Designing a minibinder against a PPOX class F420-dependent oxidoreductase

The target is a PPOX class F420-dependent oxidoreductase from Microbacteriaceae, with this sequence: MAETDAKIVAAGAAIILQTQKRDGSWVATPVTPTLTGERILLLTAANSGKAKRIRNFPGVKVAAGTNSGKTTGPERLATARRLEGPDAEAGLSLIRKKHPVVFGVIIRMRYKITKLEPAVFELSDIRAAA

The starting binder has this sequence: DDDDEEEELRAILREIEEELKRSFRGRGSGEDVDVFVVFLSDIITDFIDDGDDVSPEEAIADLILMILLFKAIFGSV

Structure prediction before any mutation:
């Protein structure tokens, strides 16, 4: 294929992100991708289950999927990393520019009202399973 | 059990998506609906799989807040 693995994974309405529990099992959650070069940015609450799991096990599985959480494309391996400081600010700005109403207004207000901490994650090293 | 709760929540999400698509038909941003529905689905899935930190009441309240915010931006008031 002429497209990168990042484009393949980001092709649907969502990425189906699988993050690993301590017992070795995987939890699949849908997230909205923001494609940047060969990397993907996503936004979630810092106290979310996926954020906690990534902190413990940054190796994740990703695939294109529907807005309801069903996988539609090939599964890839990736590394998830929480962005900090200026990198997080730049990532959040890109996410909001891509979706200025939903991420820029609606979800921004949700974080403000709930006092939850937003966390920007970068998916990198996206590659076929070995 | 957990499977029954997940099925109920996903059915609610599907109904919400259908209502949002109907309410905003012709407004020109199906992508915004998709992004919004993905975020709702994430809230639901996170509740199902991370029960220690999220009660059903908190998940429902978060969903209601998101729907109200969406309606305030895209709905008639």
């Amino acid at each position: 294929m002429a497209e990168t693995d990042a484009k393949i994974v980001a092709a649907g309405a969502a990425i189906i992100l699988q993050t690993q529990k301590r017992d070795g099992s995987w939890v699949a959650t849908p997230v909205t991708p923001t494609l940047t070069g060969e990397r993907i940015l996503l936004l979630t609450a810092a106290n979310s289950g996926k954020a906690k799991r990534i902190r413990n096990f940054p190796g994740v599985k990703v695939a294109a999927g529907t807005n309801s959480g069903k996988t539609t494309g090939p599964e890839r391996l990736a590394t998830a990393r929480r962005l900090e400081g200026p990198d997080a600010e730049a990532g959040l700005s890109l996410i909001r520019k891509k979706h200025p109403v939903v991420f820029g207004v609606i979800i921004r207000m949700r974080y403000k009202i709930t006092k939850l901490e937003p966390a920007v994650f970068e998916l990198s090293d996206i590659r076929a399973a070995a | 059990d957990d499977d029954d709760e997940e099925e109920e929540l996903r059915a609610i999400l599907r109904e919400i998506e259908e209502e949002l698509k109907r309410s905003f038909r012709g407004r020109g941003s199906g992508e915004d609906v998709d992004v919004f529905v993905v975020f709702l689905s994430d809230i639901i899935t996170d509740f199902i799989d991370d029960g220690d930190d999220v009660s059903p009441e908190e998940a429902i309240a978060d969903l209601i807040l998101m729907i109200l915010l969406f309606k305030a931006i895209f709905g008639s008031v």

Every structure and binding outcome here comes from a prediction, and none has been measured.

Round 1. What happens when the binder takes E17Y in its first helix and D62Y in its third?

Result: The modelled interaction gets weaker, and the starting design remains the running best. Tyr17 keeps the hydrogen bond that Glu17 makes with target Asn67. Tyr62, however, gives up the salt bridge from Asp62 to target Arg110 and only grazes target Thr114. Binder Leu65 and Leu69 also lose touch with that arginine. The missing charge pair is a plausible cause, though the mutations are not tested separately.

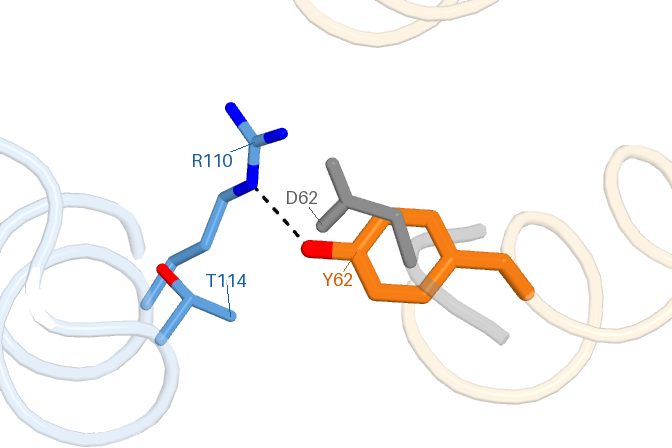
D62Y is shown with the old side chain in gray, the new one in orange, and target Arg110 and Thr114 in blue. In every panel, a dashed line is a polar contact in that particular model; some don't hold up in repeat predictions, and the text doesn't count them.

Round 2. How does F74R, near the end of the third helix, compare?

Result: The modelled interaction holds about level, so the mutation is not kept. Phe74 rests against target Val101 and Ile106, while Arg74 reaches only Val101. Arginine's long carbon stem may partly stand in for the ring on this hydrophobic surface.

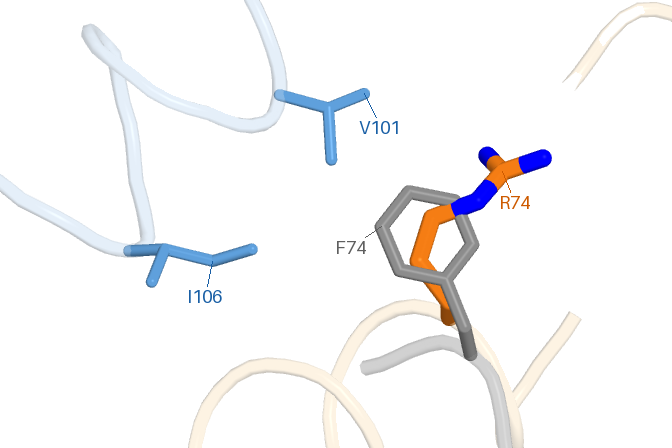
F74R is shown with target Val101 and Ile106.

Round 3. What comes of pairing D34Q in the second helix with L69V in the third?

Result: The pair weakens the modelled interaction and is dropped. Gln34 stays against target Ala13 but lacks the hydrogen bond from Asp34 to target Asn67. The shorter Val69 keeps target Met109 and trades Arg110 for Ile106. Either the lost bond or the reduced reach could be responsible.

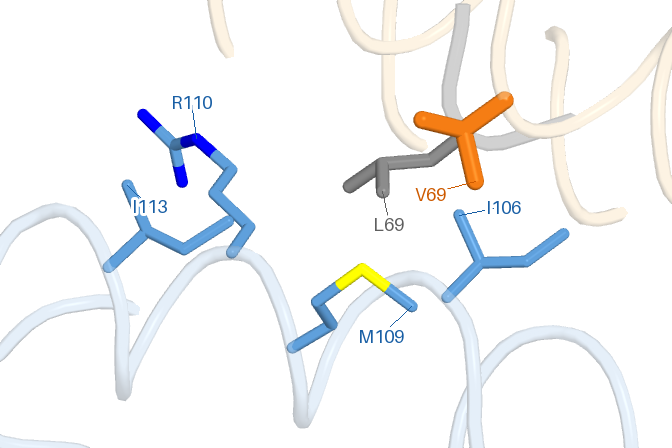
L69V is shown with target Ile106, Met109, Arg110 and Ile113.

Round 4. What do D49E and D62E, which each lengthen an acidic side chain, do together?

Result: There is little change in the modelled interaction, and neither is kept. Glu49 lies against target Val27 as Asp49 does, and Glu62 preserves the salt bridge to target Arg110. Binder Leu65 and Leu69 lose that arginine just as in round 1, which hints that their contacts with it are not the main issue there.

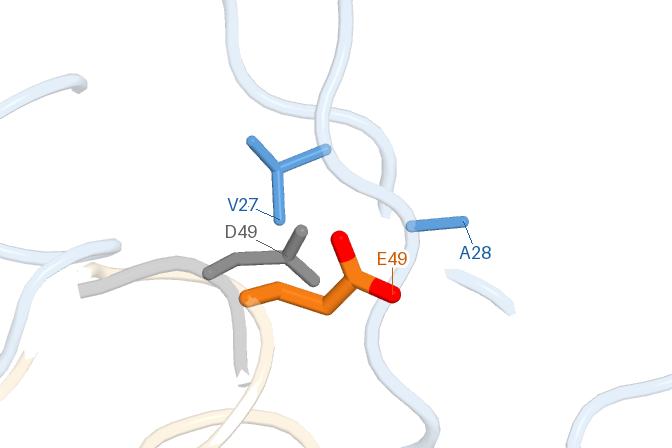
D49E is shown with target Val27 and Ala28.

Round 5. How does the design respond to F39N, in the middle of the second helix?

Result: The modelled interaction gets stronger, and this becomes the running best. Phe39 presses on target Ile107 and Arg110, whereas Asn39 touches only Ile107. Elsewhere, binder Ser41 gains target Ser68 and binder Met66 gains Ile107, while binder Asp32 leaves target Val102. Removing the bulky ring may let the neighboring side chains settle more comfortably against the target.

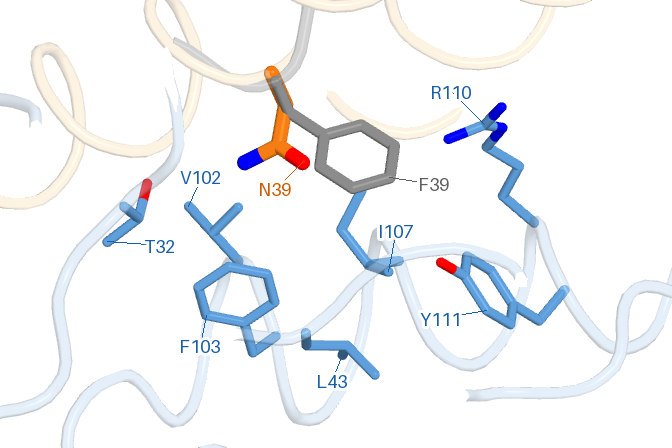
F39N is shown with nearby target residues including Thr32, Phe103, Ile107 and Arg110.

Round 6. What is the effect of I43F, one helical turn further along?

Result: A weaker modelled interaction follows, so Ile43 stays. The isoleucine sits against target Arg110, which the phenylalanine hardly reaches despite being larger. The hydrogen bond from binder Glu17 to target Asn67 also disappears, as does the contact between binder Met66 and target Ile106. The rigid ring may fit less well than the branched chain in this design.

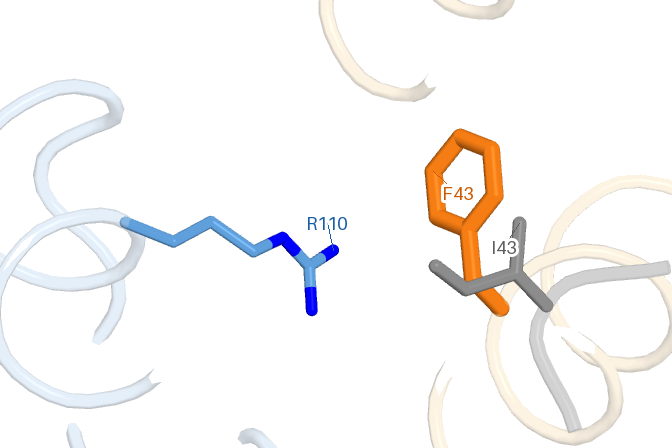
I43F is shown with target Arg110.

Round 7. What happens with M66E in the third helix?

Result: The modelled interaction weakens, and the mutation is discarded. Met66 lies across target Ile106, Ile107 and Arg110. Glu66 forms a salt bridge with the arginine but leaves both isoleucines, and binder Asp62 loses its own bridge to Arg110. The new charge pair thus seems only to replace an existing one, at the cost of hydrophobic contact.

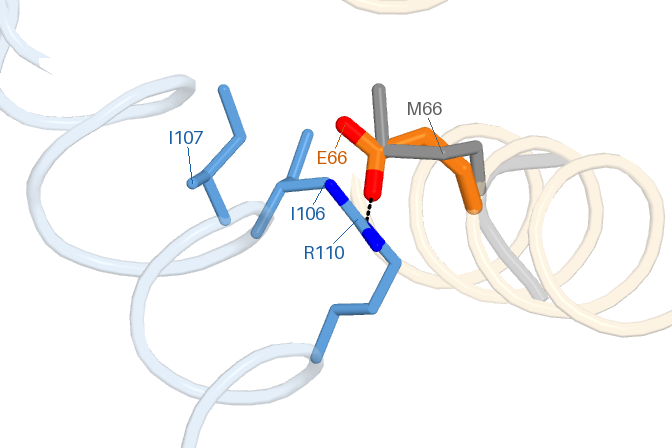
M66E is shown with target Ile106, Ile107 and Arg110.

Round 8. How do V37M and D42S, both in the second helix, fare together?

Result: They make the modelled interaction stronger and both join the running best. Met37 rests on target Asn67, as Val37 does. Ser42 replaces the salt bridge from Asp42 to target Lys50 with hydrogen bonds to that lysine and to the backbone of target Pro30. Binder Asn39 now hydrogen bonds to target Thr32 and touches Phe103. A small hydroxyl can donate a hydrogen bond to a backbone carbonyl, which a charged aspartate cannot, so serine may suit this spot. Even so, the gain can be credited only to the pair.

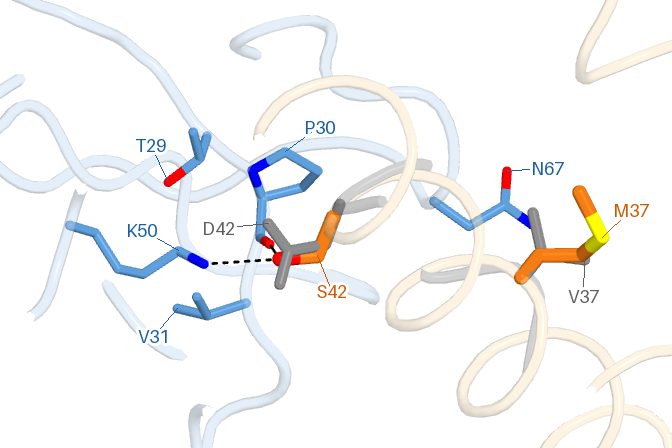
D42S and V37M are shown with target Thr29, Pro30, Val31, Lys50 and Asn67.

Round 9. What does N39F, restoring the original residue, do in this setting?

Result: The reversal leaves the modelled interaction weaker, and Asn39 is retained. Phe39 keeps target Phe103 and Ile107 and adds Arg110, but cannot make the hydrogen bond to target Thr32. Binder Arg10 and Leu13 also lose target Lys70 and Ser68, respectively. Asparagine is now preferred in two backgrounds. Since its bond to Thr32 is not seen in round 5, its smaller size probably matters too.

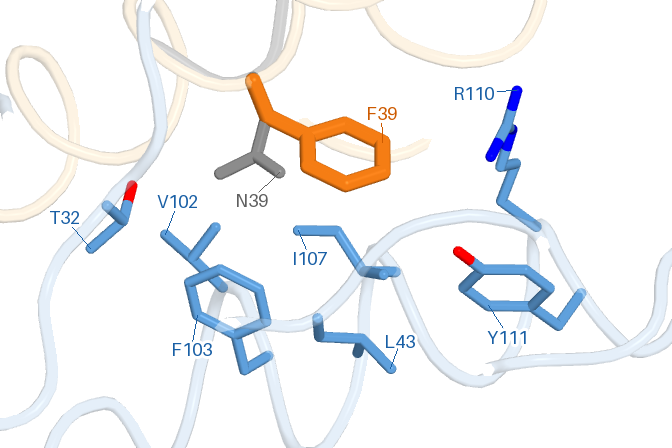
N39F is shown with nearby target residues including Thr32, Phe103, Ile107 and Arg110.

Round 10. What comes of T45Y, later in the second helix?

Result: The modelled interaction strengthens, and Tyr45 enters the running best. Thr45 touches only target Pro30. The tyrosine spreads over target Thr29, Pro30 and Gly69 and hydrogen bonds to the backbone of Ser68. Its ring appears to span the gap between a target strand and the adjacent loop, with the hydroxyl available as an anchor. No other contacts change, which supports a local explanation.

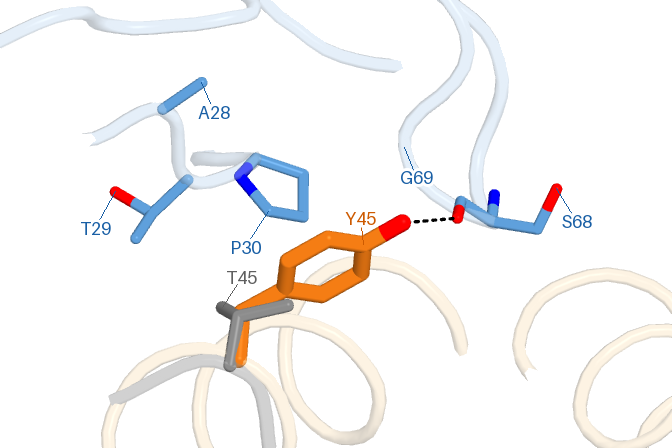
T45Y is shown with target Ala28, Thr29, Pro30, Ser68 and Gly69.

Round 11. How does M66E behave in the current running best?

Result: The modelled interaction gets much weaker, so Met66 stays. Glu66 keeps the methionine's contacts with target Ile107 and Arg110 and adds a salt bridge to the arginine, while binder Leu69 slips off target Ile106. These contacts alone do not explain so large a drop. Taken with round 7, it suggests a penalty for placing a charge beside the target's isoleucines that a salt bridge does not repay.

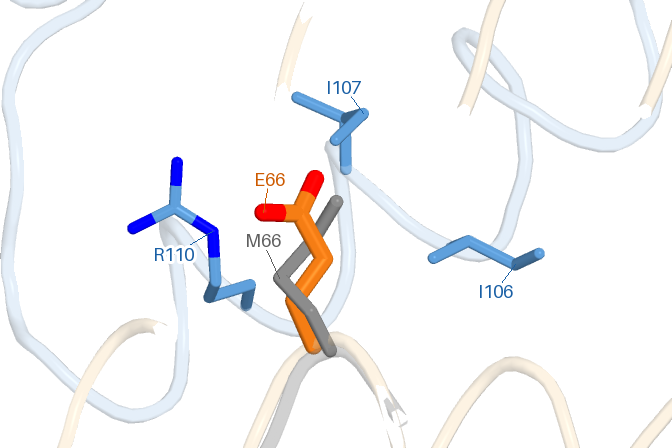
M66E is shown with target Ile106, Ile107 and Arg110.

Round 12. What happens when the binder takes E31D and D50I, at opposite ends of the second helix?

Result: The modelled interaction stays much the same, and the pair is set aside. Glu31 only brushes target His99, and Asp31 has no lasting contact. Ile50 gives up the salt bridge from Asp50 to target Arg53 and merely skims target Asn47, Ser48 and Gly49. Binder Asp49 takes over the bridge, which may cushion the loss.

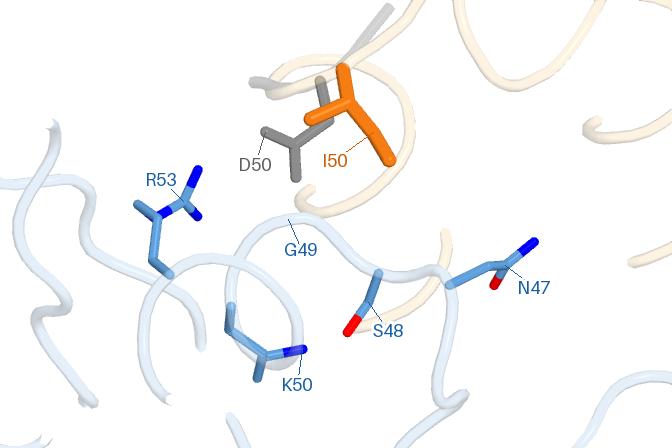
D50I is shown with target Asn47, Ser48, Gly49, Lys50 and Arg53.

Round 13. What is the effect of K21M in the first helix?

Result: It makes no real difference to the modelled interaction and is not carried forward. Neither Lys21 nor Met21 makes consistent contact with the target, so removing the charge probably has little to act on.

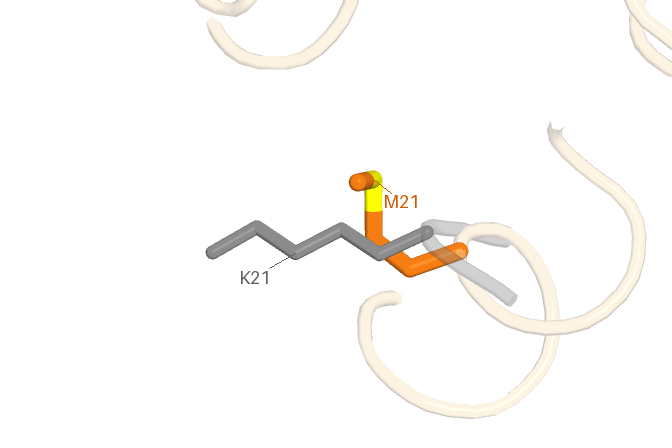
K21M is shown, with no target residue near enough to appear.

Round 14. How does L13F, also in the first helix, compare?

Result: The modelled interaction comes out weaker, and Leu13 remains. Both side chains rest on target Ser68, and no other contact changes. The contacts do not account for the outcome, although a stiff ring might sit less easily beside this loop.

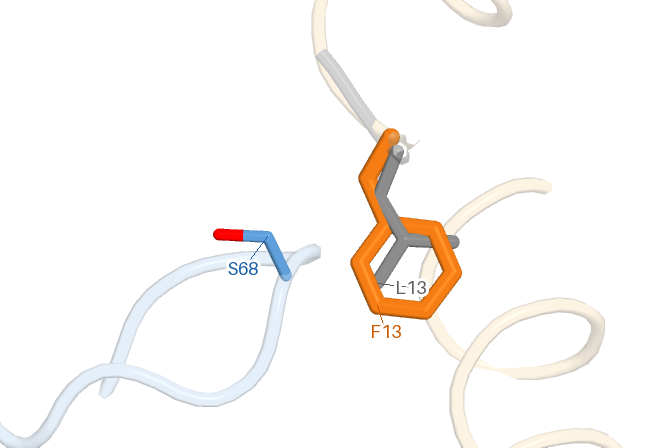
L13F is shown with target Ser68.

Round 15. What does F70L do in the third helix?

Result: It weakens the modelled interaction and is left out. Phe70 and Leu70 each make only glancing contact with target Ile106. Binder Met66 gains that isoleucine, but the hydrogen bond from binder Asn39 to target Thr32 is lost. The ring may act indirectly, by supporting the arrangement of the binder's helices.

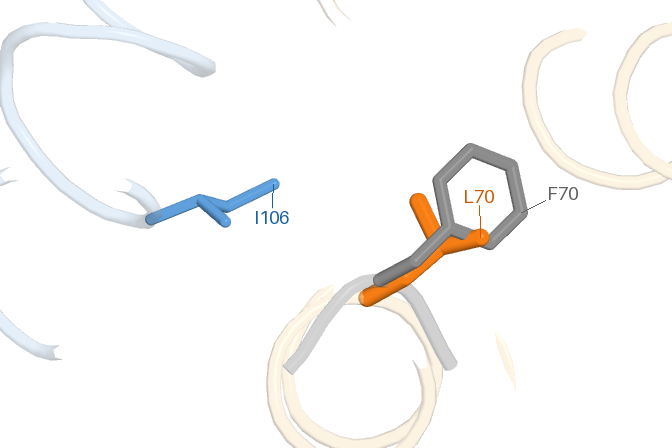
F70L is shown with target Ile106.

Round 16. What comes of combining R10K in the first helix with V38A in the second?

Result: The modelled interaction is weaker, and neither mutation survives. Val38 nestles among target Ala13, Ala14, Pro30, Val31, Thr32 and Asn67, whereas Ala38 only grazes part of that pocket. Lys10 keeps the contact that Arg10 makes with target Ser68 but trades Lys70 for Gly69. An underfilled pocket is the likelier explanation, though the lysine may contribute.

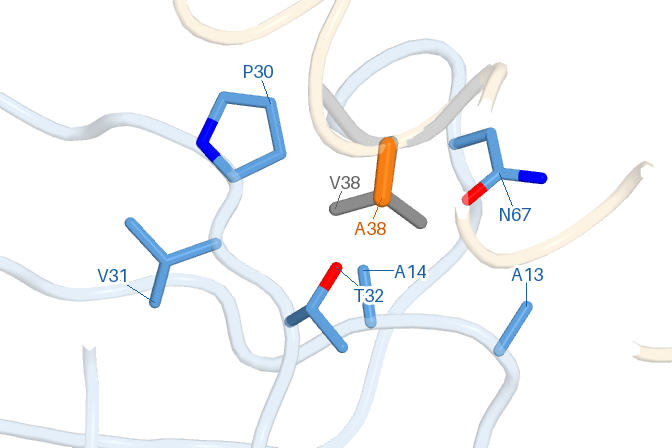
V38A is shown with target Ala13, Ala14, Pro30, Val31, Thr32 and Asn67.

Round 17. How does I43F behave in the current running best?

Result: The modelled interaction is about unchanged, so Ile43 is kept. As in round 6, the ring scarcely meets target Arg110, against which the isoleucine sits. Binder Asn39 loses its bond to target Thr32, but binder Asp46 gains a hydrogen bond to the backbone of target Lys50 and a salt bridge to Arg53. These gains may offset the losses. Phenylalanine offers no advantage in either background.

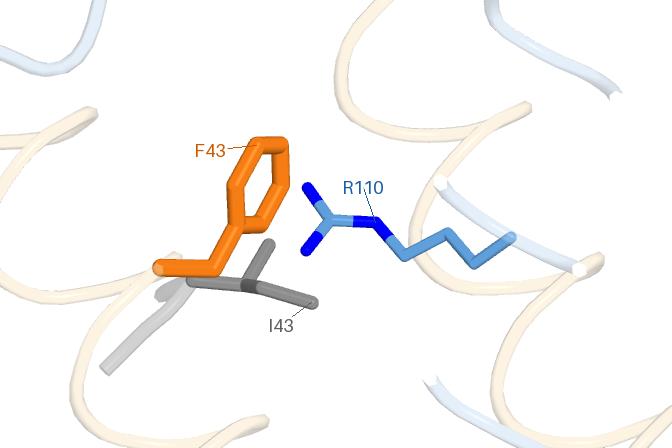
I43F is shown with target Arg110.

The best design overall is the one from round 10, carrying V37M, F39N, D42S and T45Y. Its modelled interaction is much stronger than that of the starting design, and its interface is predicted with confidence.

Its sequence is: DDDDEEEELRAILREIEEELKRSFRGRGSGEDVDVFMVNLSSIIYDFIDDGDDVSPEEAIADLILMILLFKAIFGSV

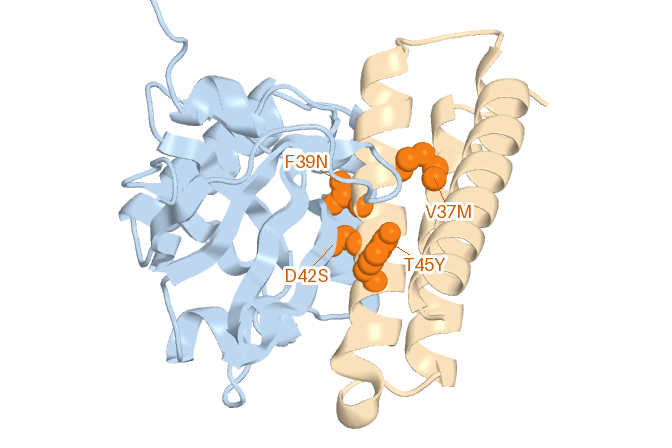
The final complex is shown with the target in pale blue, the binder in pale orange, and the side chains that differ from the start as orange spheres.

What does this target want from a binder? Along the binder's second helix, the predictions favor side chains matched to the available space. Val38 fills the pocket around target Pro30 and Thr32, and a compact, polar Asn39 sits beside Thr32, Phe103 and Ile107. Ser42, favored in combination with Met37, bonds to the target's Pro30 backbone and Lys50. The large Tyr45 reaches from target Thr29 and Pro30 to Ser68 and Gly69. That same target loop also meets binder Leu13, and its Asn67 forms hydrogen bonds with binder Glu17, Asp34 and Ser41.

Against the target helix running from Val101 to Ile113, the predictions favor a mostly hydrophobic face, supplied by binder Val35, Phe36, Ile43, Leu65, Met66, Leu69 and Ile73, with Phe70 apparently in support. Acidic residues fit around the edges, where binder Asp46, Asp50 and Asp62 pair with target Lys50, Arg53 and Arg110, respectively. Binder positions 21 and 74 tolerate the replacements tried.

The predictions argue most strongly against glutamate at binder position 66, even when it forms a salt bridge. They also disfavor phenylalanine at 13 or 39 and leucine at 70, and give no reason to put a ring at 43. Shrinking Val38 or Leu69, or removing the charge at 34 or 62, looks unpromising too, although those mutations are tested only in pairs.